User: The target is a TerD family protein from Nocardia, possibly a single domain of it.

Target sequence: MSVPLLDGDGAPLDCVEWALGWDSLESALGVEVDPGVAVANRFDVNLAALMFSGEQLVDVVFHEHLMSADGAVRHTGDNLTGEGVGANEHILVDLSRISDAVTSIFFTATSYTAMPFTEIPNSYCRVTDPTTLLDIARYTLTGSSDTAFVVGKLTRTPVEWVFAGIGVGAPATHVAEMVPYLAPYLP

Starting nanobody, numbered sequentially like the target: DVQLVESGGGLVQPGGSLRLSCAASGDINSVIRMGWYRQAPGKQRELVATIKFYGAPDYADSVKGRFTISRDNAKNTVYLQMNSLRPEDTAVYYCNALRVVGGPRYEDYWGQGTLVTVSS

Predicted structure:
Amino acid sequence: MSVPLLDGDGAPLDCVEWALGWDSLESALGVEVDPGVAVANRFDVNLAALMFSGEQLVDVVFHEHLMSADGAVRHTGDNLTGEGVGANEHILVDLSRISDAVTSIFFTATSYTAMPFTEIPNSYCRVTDPTTLLDIARYTLTGSSDTAFVVGKLTRTPVEWVFAGIGVGAPATHVAEMVPYLAPYLP
Amino acid sequence: DVQLVESGGGLVQPGGSLRLSCAASGDINSVIRMGWYRQAPGKQRELVATIKFYGAPDYADSVKGRFTISRDNAKNTVYLQMNSLRPEDTAVYYCNALRVVGGPRYEDYWGQGTLVTVSS
Repeated sequence: MSVPLLDGDGAPLDCVEWALGWDSLESALGVEVDPGVAVANRFDVNLAALMFSGEQLVDVVFHEHLMSADGAVRHTGDNLTGEGVGANEHILVDLSRISDAVTSIFFTATSYTAMPFTEIPNSYCRVTDPTTLLDIARYTLTGSSDTAFVVGKLTRTPVEWVFAGIGVGAPATHVAEMVPYLAPYLP
Repeated sequence: DVQLVESGGGLVQPGGSLRLSCAASGDINSVIRMGWYRQAPGKQRELVATIKFYGAPDYADSVKGRFTISRDNAKNTVYLQMNSLRPEDTAVYYCNALRVVGGPRYEDYWGQGTLVTVSS
């Protein structure tokens, strides 16, 4: 079910933010650990946006490609904006700048080291209005035995962008491997 | 495992055009980059063009403006359109695929090559 992206006054949002968070090893254990242990046991979860023109993948924003060609979709990493505590990766979407050719944008989370989400403490994804700091949606990832998650999508309509949650696991460890799992959700 | 089959090579006059094709099969959903390399007699294999899984191309300086790499997602096929061919472009052209293999590991796969001869 798709919903319009609106602010508290019913006006279309200009921006939406996706945030991916999880606990560090130190936070999960409640103690400091040696730096070598912390590095060796880091959880490496990646947030990505996949931009489509119809059924054709035309751009991807992720840790190796931080900004879309149109400049509308930006991966900000660990730059917290005060939107929830502990979020580790952020993607900001400027809905007004998205290229006219782009008809949908999917958001995925992947565990790069193939650690399933059941083993990544307190993992979640949030969709927020960055101007009000309020959640549009929140997804708990910790209960999933998969290594990747199709979180949701933004879809262009003739009048506005709309959001739809998807919430389906996949056995991928890299964003490239997610593409076949998005096919059922393309127009 | 990824299998790559090239086609489209041949003999062409200087200034002519050819279009190479590389059909990919097997474990292709984890291929993150495909590309073309070439090897002239007595020379080392060199990069010609690559294309990432999301469509971004990159070219060697020697072919910019003359060659275009593209991908047909439905056919899992990558093309190299070669225009304004020169004798210096004579080489065996090899298709390459870079694949993510379990966790953060990568493997290269290569086709058998297709010969392009540019000669008057």

Structures and binding effects here all come from computational prediction, not measurement.

What happens with F53L and P104H in the binder? F53, in CDR2, rests against target L57, V60, V175 and A176, while P104, in CDR3, lies against target Y112.

Model: This mutant is predicted to be strongly deleterious, and it cannot be placed reliably on the target. Leucine may be too small for the hydrophobic patch that phenylalanine covers, but the loss of the rigid proline could also be responsible.

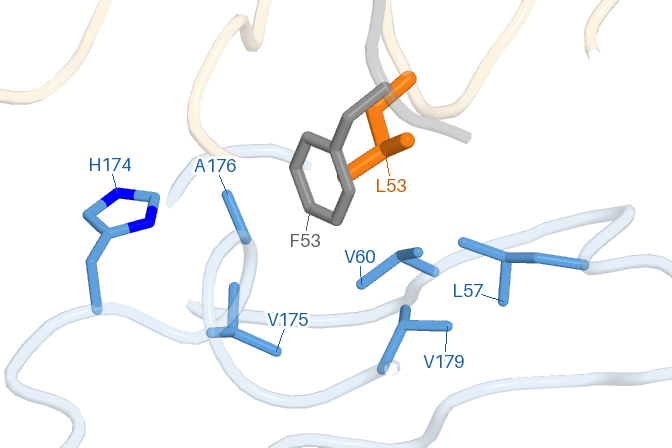
F53L near target L57, V60, V175 and A176, with the old side chain gray, the new one orange and target residues blue. Only one of the repeated predictions is pictured each time, with dashes for its possible hydrogen bonds; the text counts only contacts that most of the models share.

User: What about S30T with Y54H? S30, in CDR1, touches target E177, and Y54, in CDR2, contacts target L57, D59, V60 and H65.

Model: The pair is predicted to be strongly deleterious, with no trustworthy binding mode. Histidine offers a smaller, more polar ring than tyrosine and may cover the target's strand less well, though its effect is not isolated.

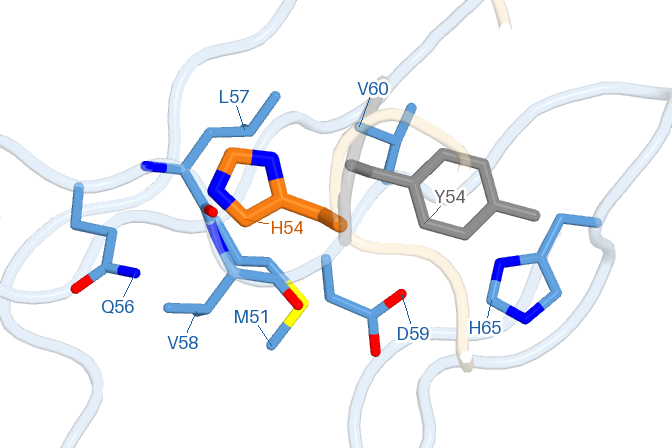
Y54H overlaid on the starting pose, near target L57, D59, V60 and H65.

User: And I32V with G102R? I32, in CDR1, sits against target H174 and A176, while G102, in CDR3, has no consistent partner.

Model: These are predicted to be beneficial, and the mutant becomes the incumbent. V32 only grazes the same target residues, and R102 makes no lasting contact. A smaller residue at 32 might ease the fit, or replacing glycine might steady CDR3, but the contacts do not explain the gain.

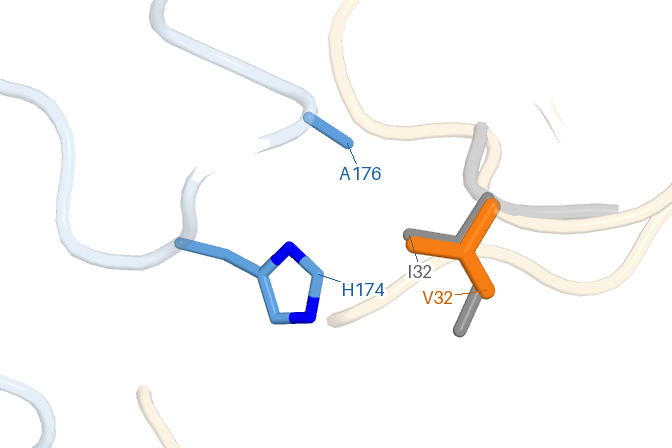
I32V beside target H174 and A176.

User: How do D58E and Y106R fare? D58, in CDR2, has no regular target contact, and Y106, in CDR3, now only brushes target E64, Y112 and H174.

Model: They are predicted to be strongly deleterious, leaving the pose uncertain. Arginine could in principle pair with target E64, so charge alone does not account for this. Its broad tip may fit poorly, or the longer residue at 58 may disturb CDR2.

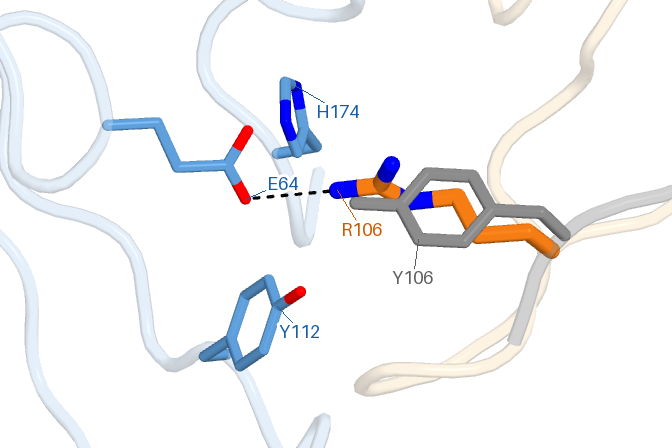
Y106R near target E64, Y112 and H174.

User: What about P57I with Y106K? P57, in CDR2, has no stable contact with the target, and Y106 still lightly touches target E64, Y112 and H174.

Model: This combination is predicted to be beneficial and becomes the incumbent. K106 forms a salt bridge with target E64, while I57 finds no partner. Binder S30 gains a hydrogen bond to target E177, and the G103 backbone gains one to target T173, although F53 loses target V175 and Y54 loses target L57. The added polar contacts plausibly help, but neither mutation can be credited alone.

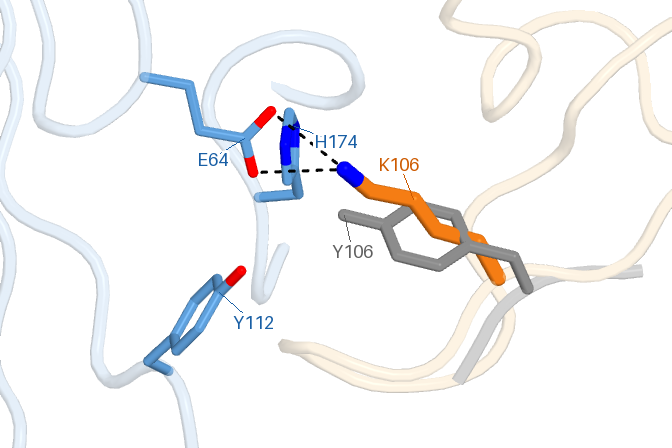
Y106K near target E64, Y112 and H174.

User: What do G103R and P104I do in CDR3? G103 makes that backbone hydrogen bond to target T173, and P104 rests on target Y112.

Model: Together they are predicted to be deleterious. R103 forms a salt bridge with target D44 and leans on target Y112, but its bond to T173 is gone. I104 has no settled contact, and binder S30 loses its hydrogen bond. The new charge pair apparently cannot repay what the glycine-proline turn provides.

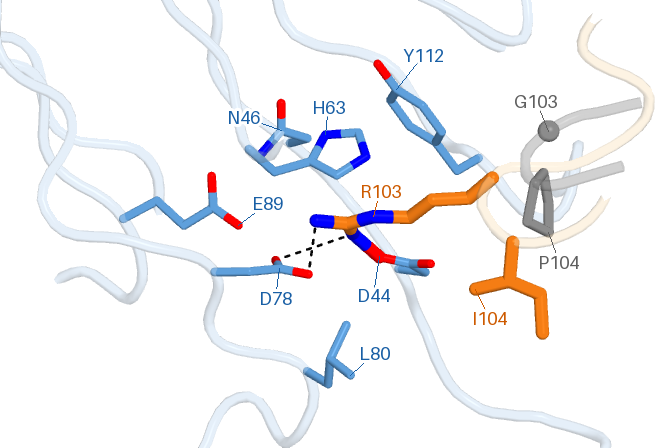
G103R and P104I near target D44, H63 and Y112.

User: And Y54S with P104F? In the incumbent, Y54 lies across target D59, V60, F62 and H65, and P104 touches target Y112.

Model: The mutant is predicted to be strongly deleterious and has no dependable pose. Serine removes nearly all the surface that tyrosine presents, a likely cost, though phenylalanine at 104 may also distort CDR3.

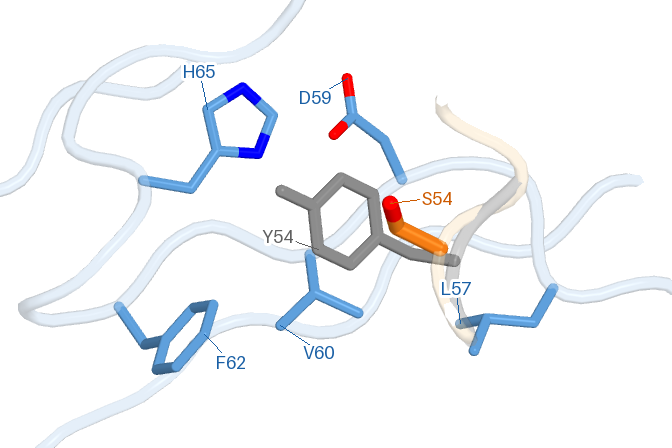
Y54S overlaid on the incumbent's pose, near target D59, V60, F62 and H65.

User: How about S30L with Y54V? S30 hydrogen-bonds to target E177, and Y54 covers target D59, V60, F62 and H65.

Model: This is predicted to be strongly deleterious, again without a clear docking arrangement. Valine is hydrophobic but short, so it probably cannot replace a broad ring. Leucine at 30 also puts a nonpolar group beside a carboxylate.

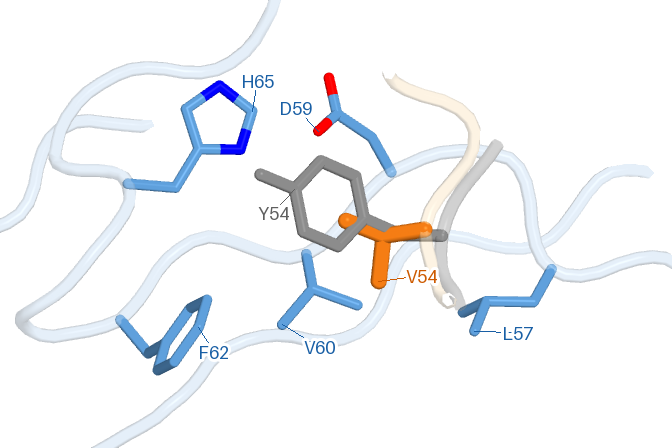
Y54V overlaid on the incumbent's pose, near target D59, V60, F62 and H65.

User: What follows from V100S and G103T, both in CDR3? V100 sits against target H174, and the G103 backbone bonds to target T173.

Model: The effect is predicted to be strongly deleterious. S100 still touches H174, but T103 trades the T173 bond for contact with target Y112, which P104 loses. Binder S30 loses its hydrogen bond, and F53 shifts from target L57 toward F62 and V175. A side chain at 103 seems to rearrange the loop tip, and serine at 100 offers less nonpolar surface.

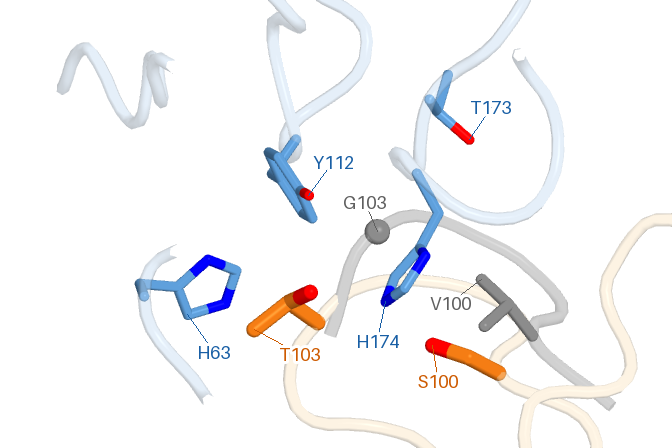
G103T and V100S near target Y112, T173 and H174.

User: What about S30T with P104R? S30 has its hydrogen bond to target E177, and P104 lies against target Y112.

Model: The pair is predicted to be neutral, so the incumbent stays. T30 touches E177 without the hydrogen bond. R104 leaves Y112, forms salt bridges with target D44 and D78, and hydrogen-bonds to target N46 and H63. Binder Y54 regains target L57. Arginine suits this acidic patch, but its gains may only offset the lost contacts and the cost of ordering a long side chain.

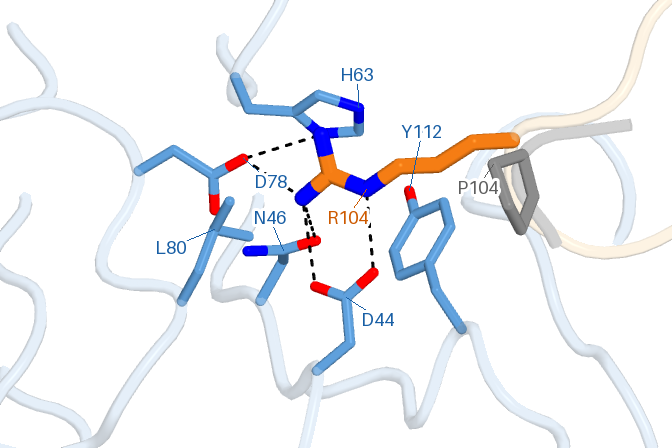
P104R near target D44, N46, H63, D78 and Y112.

User: And V32L with E107Y? V32 just grazes target H174 and A176, while E107, in CDR3, has no persistent partner.

Model: These are predicted to be strongly deleterious. L32 presses against H174, Y107 makes no stable contact, and binder S30 loses its bond to target E177. Extra bulk at 32 may displace CDR1, although an indirect effect of Y107 is also possible.

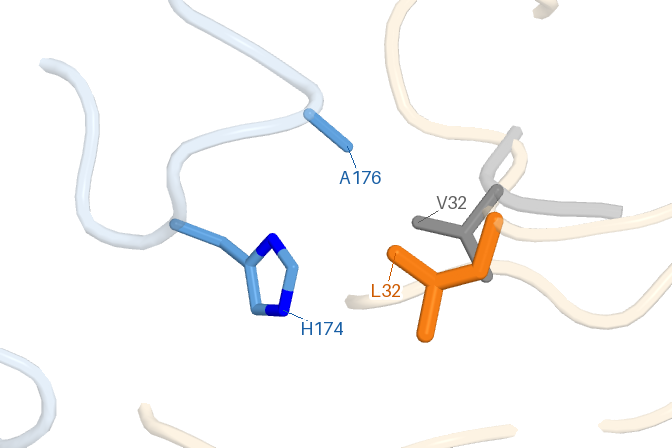
V32L beside target H174 and A176.

User: How does S30R with V100G turn out? S30 bonds to target E177, and V100 contacts target H174.

Model: It is predicted to be strongly deleterious, and the complex is poorly defined. Glycine removes the side chain facing H174 and may loosen CDR3, while arginine may crowd CDR1 despite complementing the charge of E177.

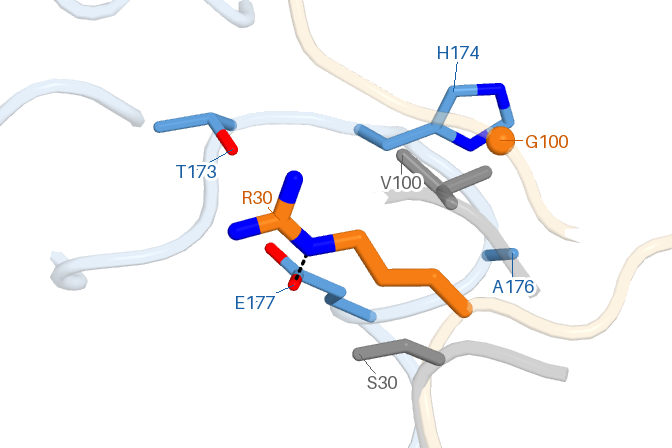
S30R and V100G near target T173, H174, A176 and E177.

User: What about Y54R with G103N? Y54 spans target D59, V60, F62 and H65, and G103 bonds to target T173.

Model: The combination is predicted to be strongly deleterious, with no convincing placement. Arginine might pair with D59, but it is probably a poor substitute for a ring against V60 and F62. Asparagine may also disrupt the turn at 103.

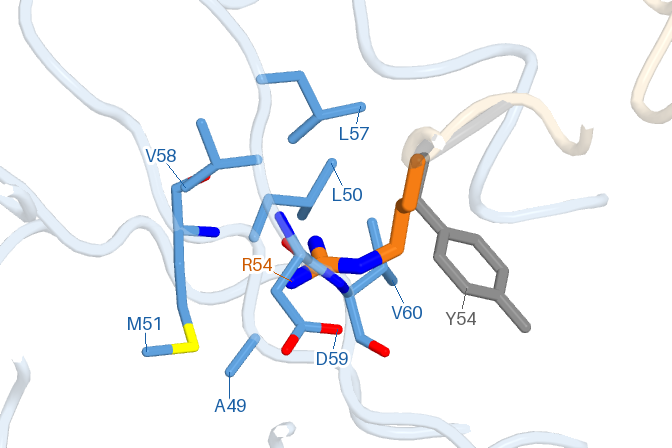
Y54R overlaid on the incumbent's pose, near target L57, D59 and V60.

User: And V32I with F53N? V32 lightly touches target H174 and A176, and F53 nestles against target L57, V60 and A176.

Model: This mutant is predicted to be strongly deleterious and gives no reliable pose. Isoleucine at 32 is compatible with docking in the starting design, so suspicion falls mainly on N53, a small polar residue facing a hydrophobic patch.

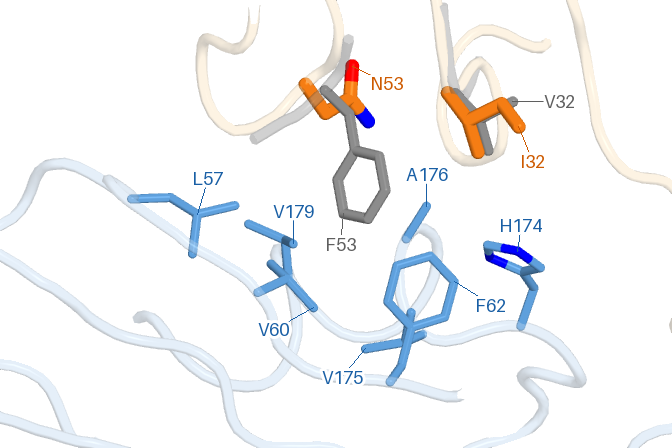
F53N and V32I overlaid on the incumbent's pose, near target L57, V60, H174 and A176.

User: What happens when S30T accompanies G103R? The old residues hydrogen-bond to target E177 and T173, respectively.

Model: The result is predicted to be strongly deleterious. Both hydrogen bonds disappear, though T30 still touches E177. R103 again reaches target D44 and Y112, P104 loses Y112, and F53 gains target F62. Since S30T also appears in a neutral mutant, losing glycine at 103 is the likelier cause.

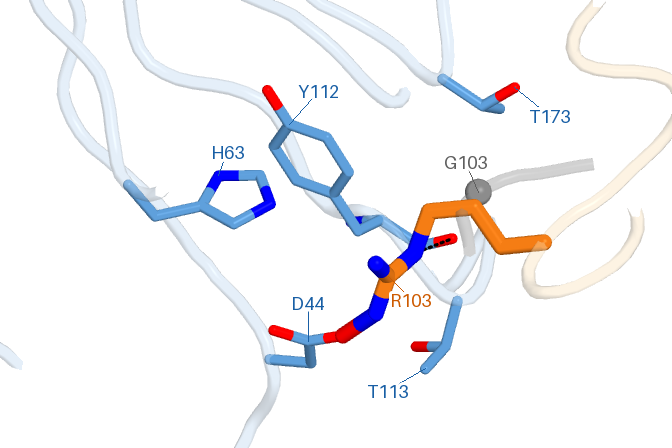
G103R near target D44, Y112 and T173.

User: How about S30G with V31T in CDR1? S30 bonds to target E177, and V31 has no consistent target contact.

Model: They are predicted to be beneficial, making this the incumbent. G30 skims target A176 and E177, and T31 brushes A176. Binder N29 now lies against E177 and hydrogen-bonds to its backbone. F53 exchanges target L57 for F62, and K106 loses its salt bridge. The pair may let CDR1 settle more closely on the target's helix.

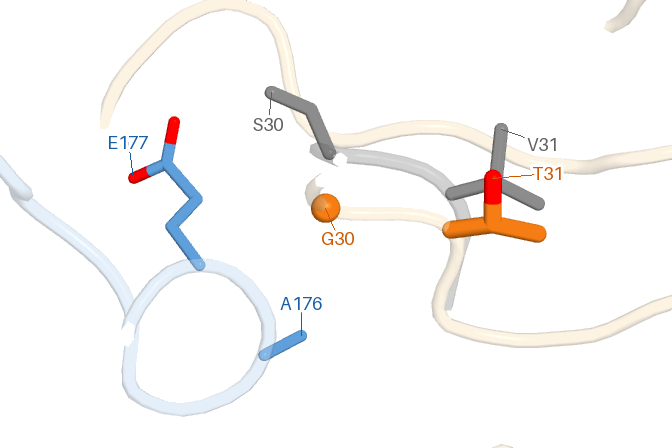
S30G and V31T beside target A176 and E177.

User: And R33T in CDR1 with A56K in CDR2? Neither old residue keeps up a contact with the target.

Model: This is predicted to be neutral and is not carried forward. Neither new residue engages the target, which probably explains the tolerance. Binder K106 recovers its salt bridge with target E64, while V100 loses a contact with target E177.

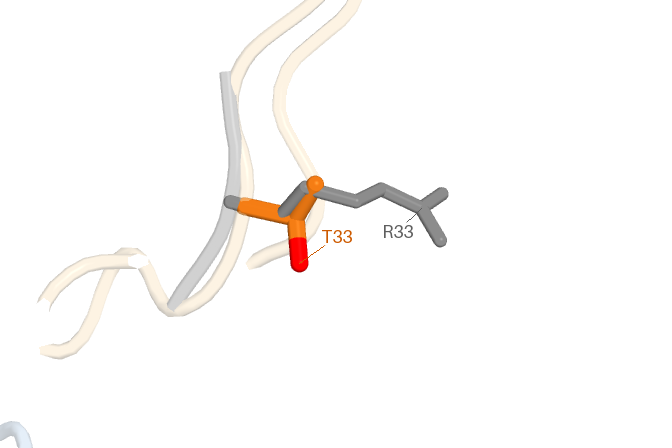
R33T, with no target residue close enough to be drawn.

User: What about G30R with P104V? G30 skims target A176 and E177, and P104 rests on target Y112.

Model: The pair is predicted to be strongly deleterious. R30 forms a salt bridge with E177 and a hydrogen bond to target T173, and K106 regains target E64. However, V104 has no lasting contact, N29 loses its backbone bond and its contact with target P180, and V100 loses E177. The salt bridges seem insufficient to replace the close fit of the two loops.

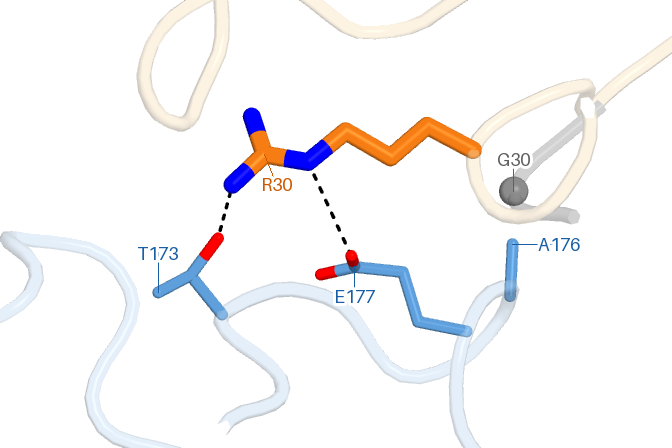
G30R near target T173, A176 and E177.

User: Which design is best overall, and what does this target want?

Model: The best carries S30G, V31T, I32V, P57I, G102R and Y106K. It has a confidently modelled interface and is predicted to be a large improvement over the start.

Final sequence: DVQLVESGGGLVQPGGSLRLSCAASGDINGTVRMGWYRQAPGKQRELVATIKFYGAIDYADSVKGRFTISRDNAKNTVYLQMNSLRPEDTAVYYCNALRVVRGPRKEDYWGQGTLVTVSS

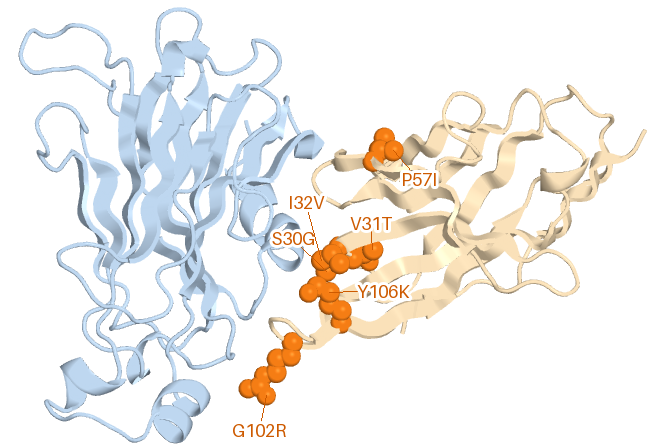
The final complex, with the target pale blue, the binder pale orange and side chains that differ from the start as orange spheres.

The predictions favor aromatic residues in CDR2: F53 against target V60, F62, V175 and A176, and Y54 across target D59, V60, F62 and H65. Every mutant replacing either loses a reliable pose, though each also carries another mutation.

In CDR1, they favor N29 bonding to the backbone of target E177 and touching P180, with small residues at 30 to 32. In CDR3, they favor nonpolar V100 against target H174 and E177, glycine at 103 for the backbone bond to T173, and proline at 104 against Y112, with arginine a possible alternative there. R102 touches target A114 in the final design. K106 can reach target E64, but that salt bridge appears dispensable.

The predictions argue against shrinking the CDR2 rings or V100, adding bulk at 30 or 32, and putting a side chain at 103, even when it brings a new salt bridge.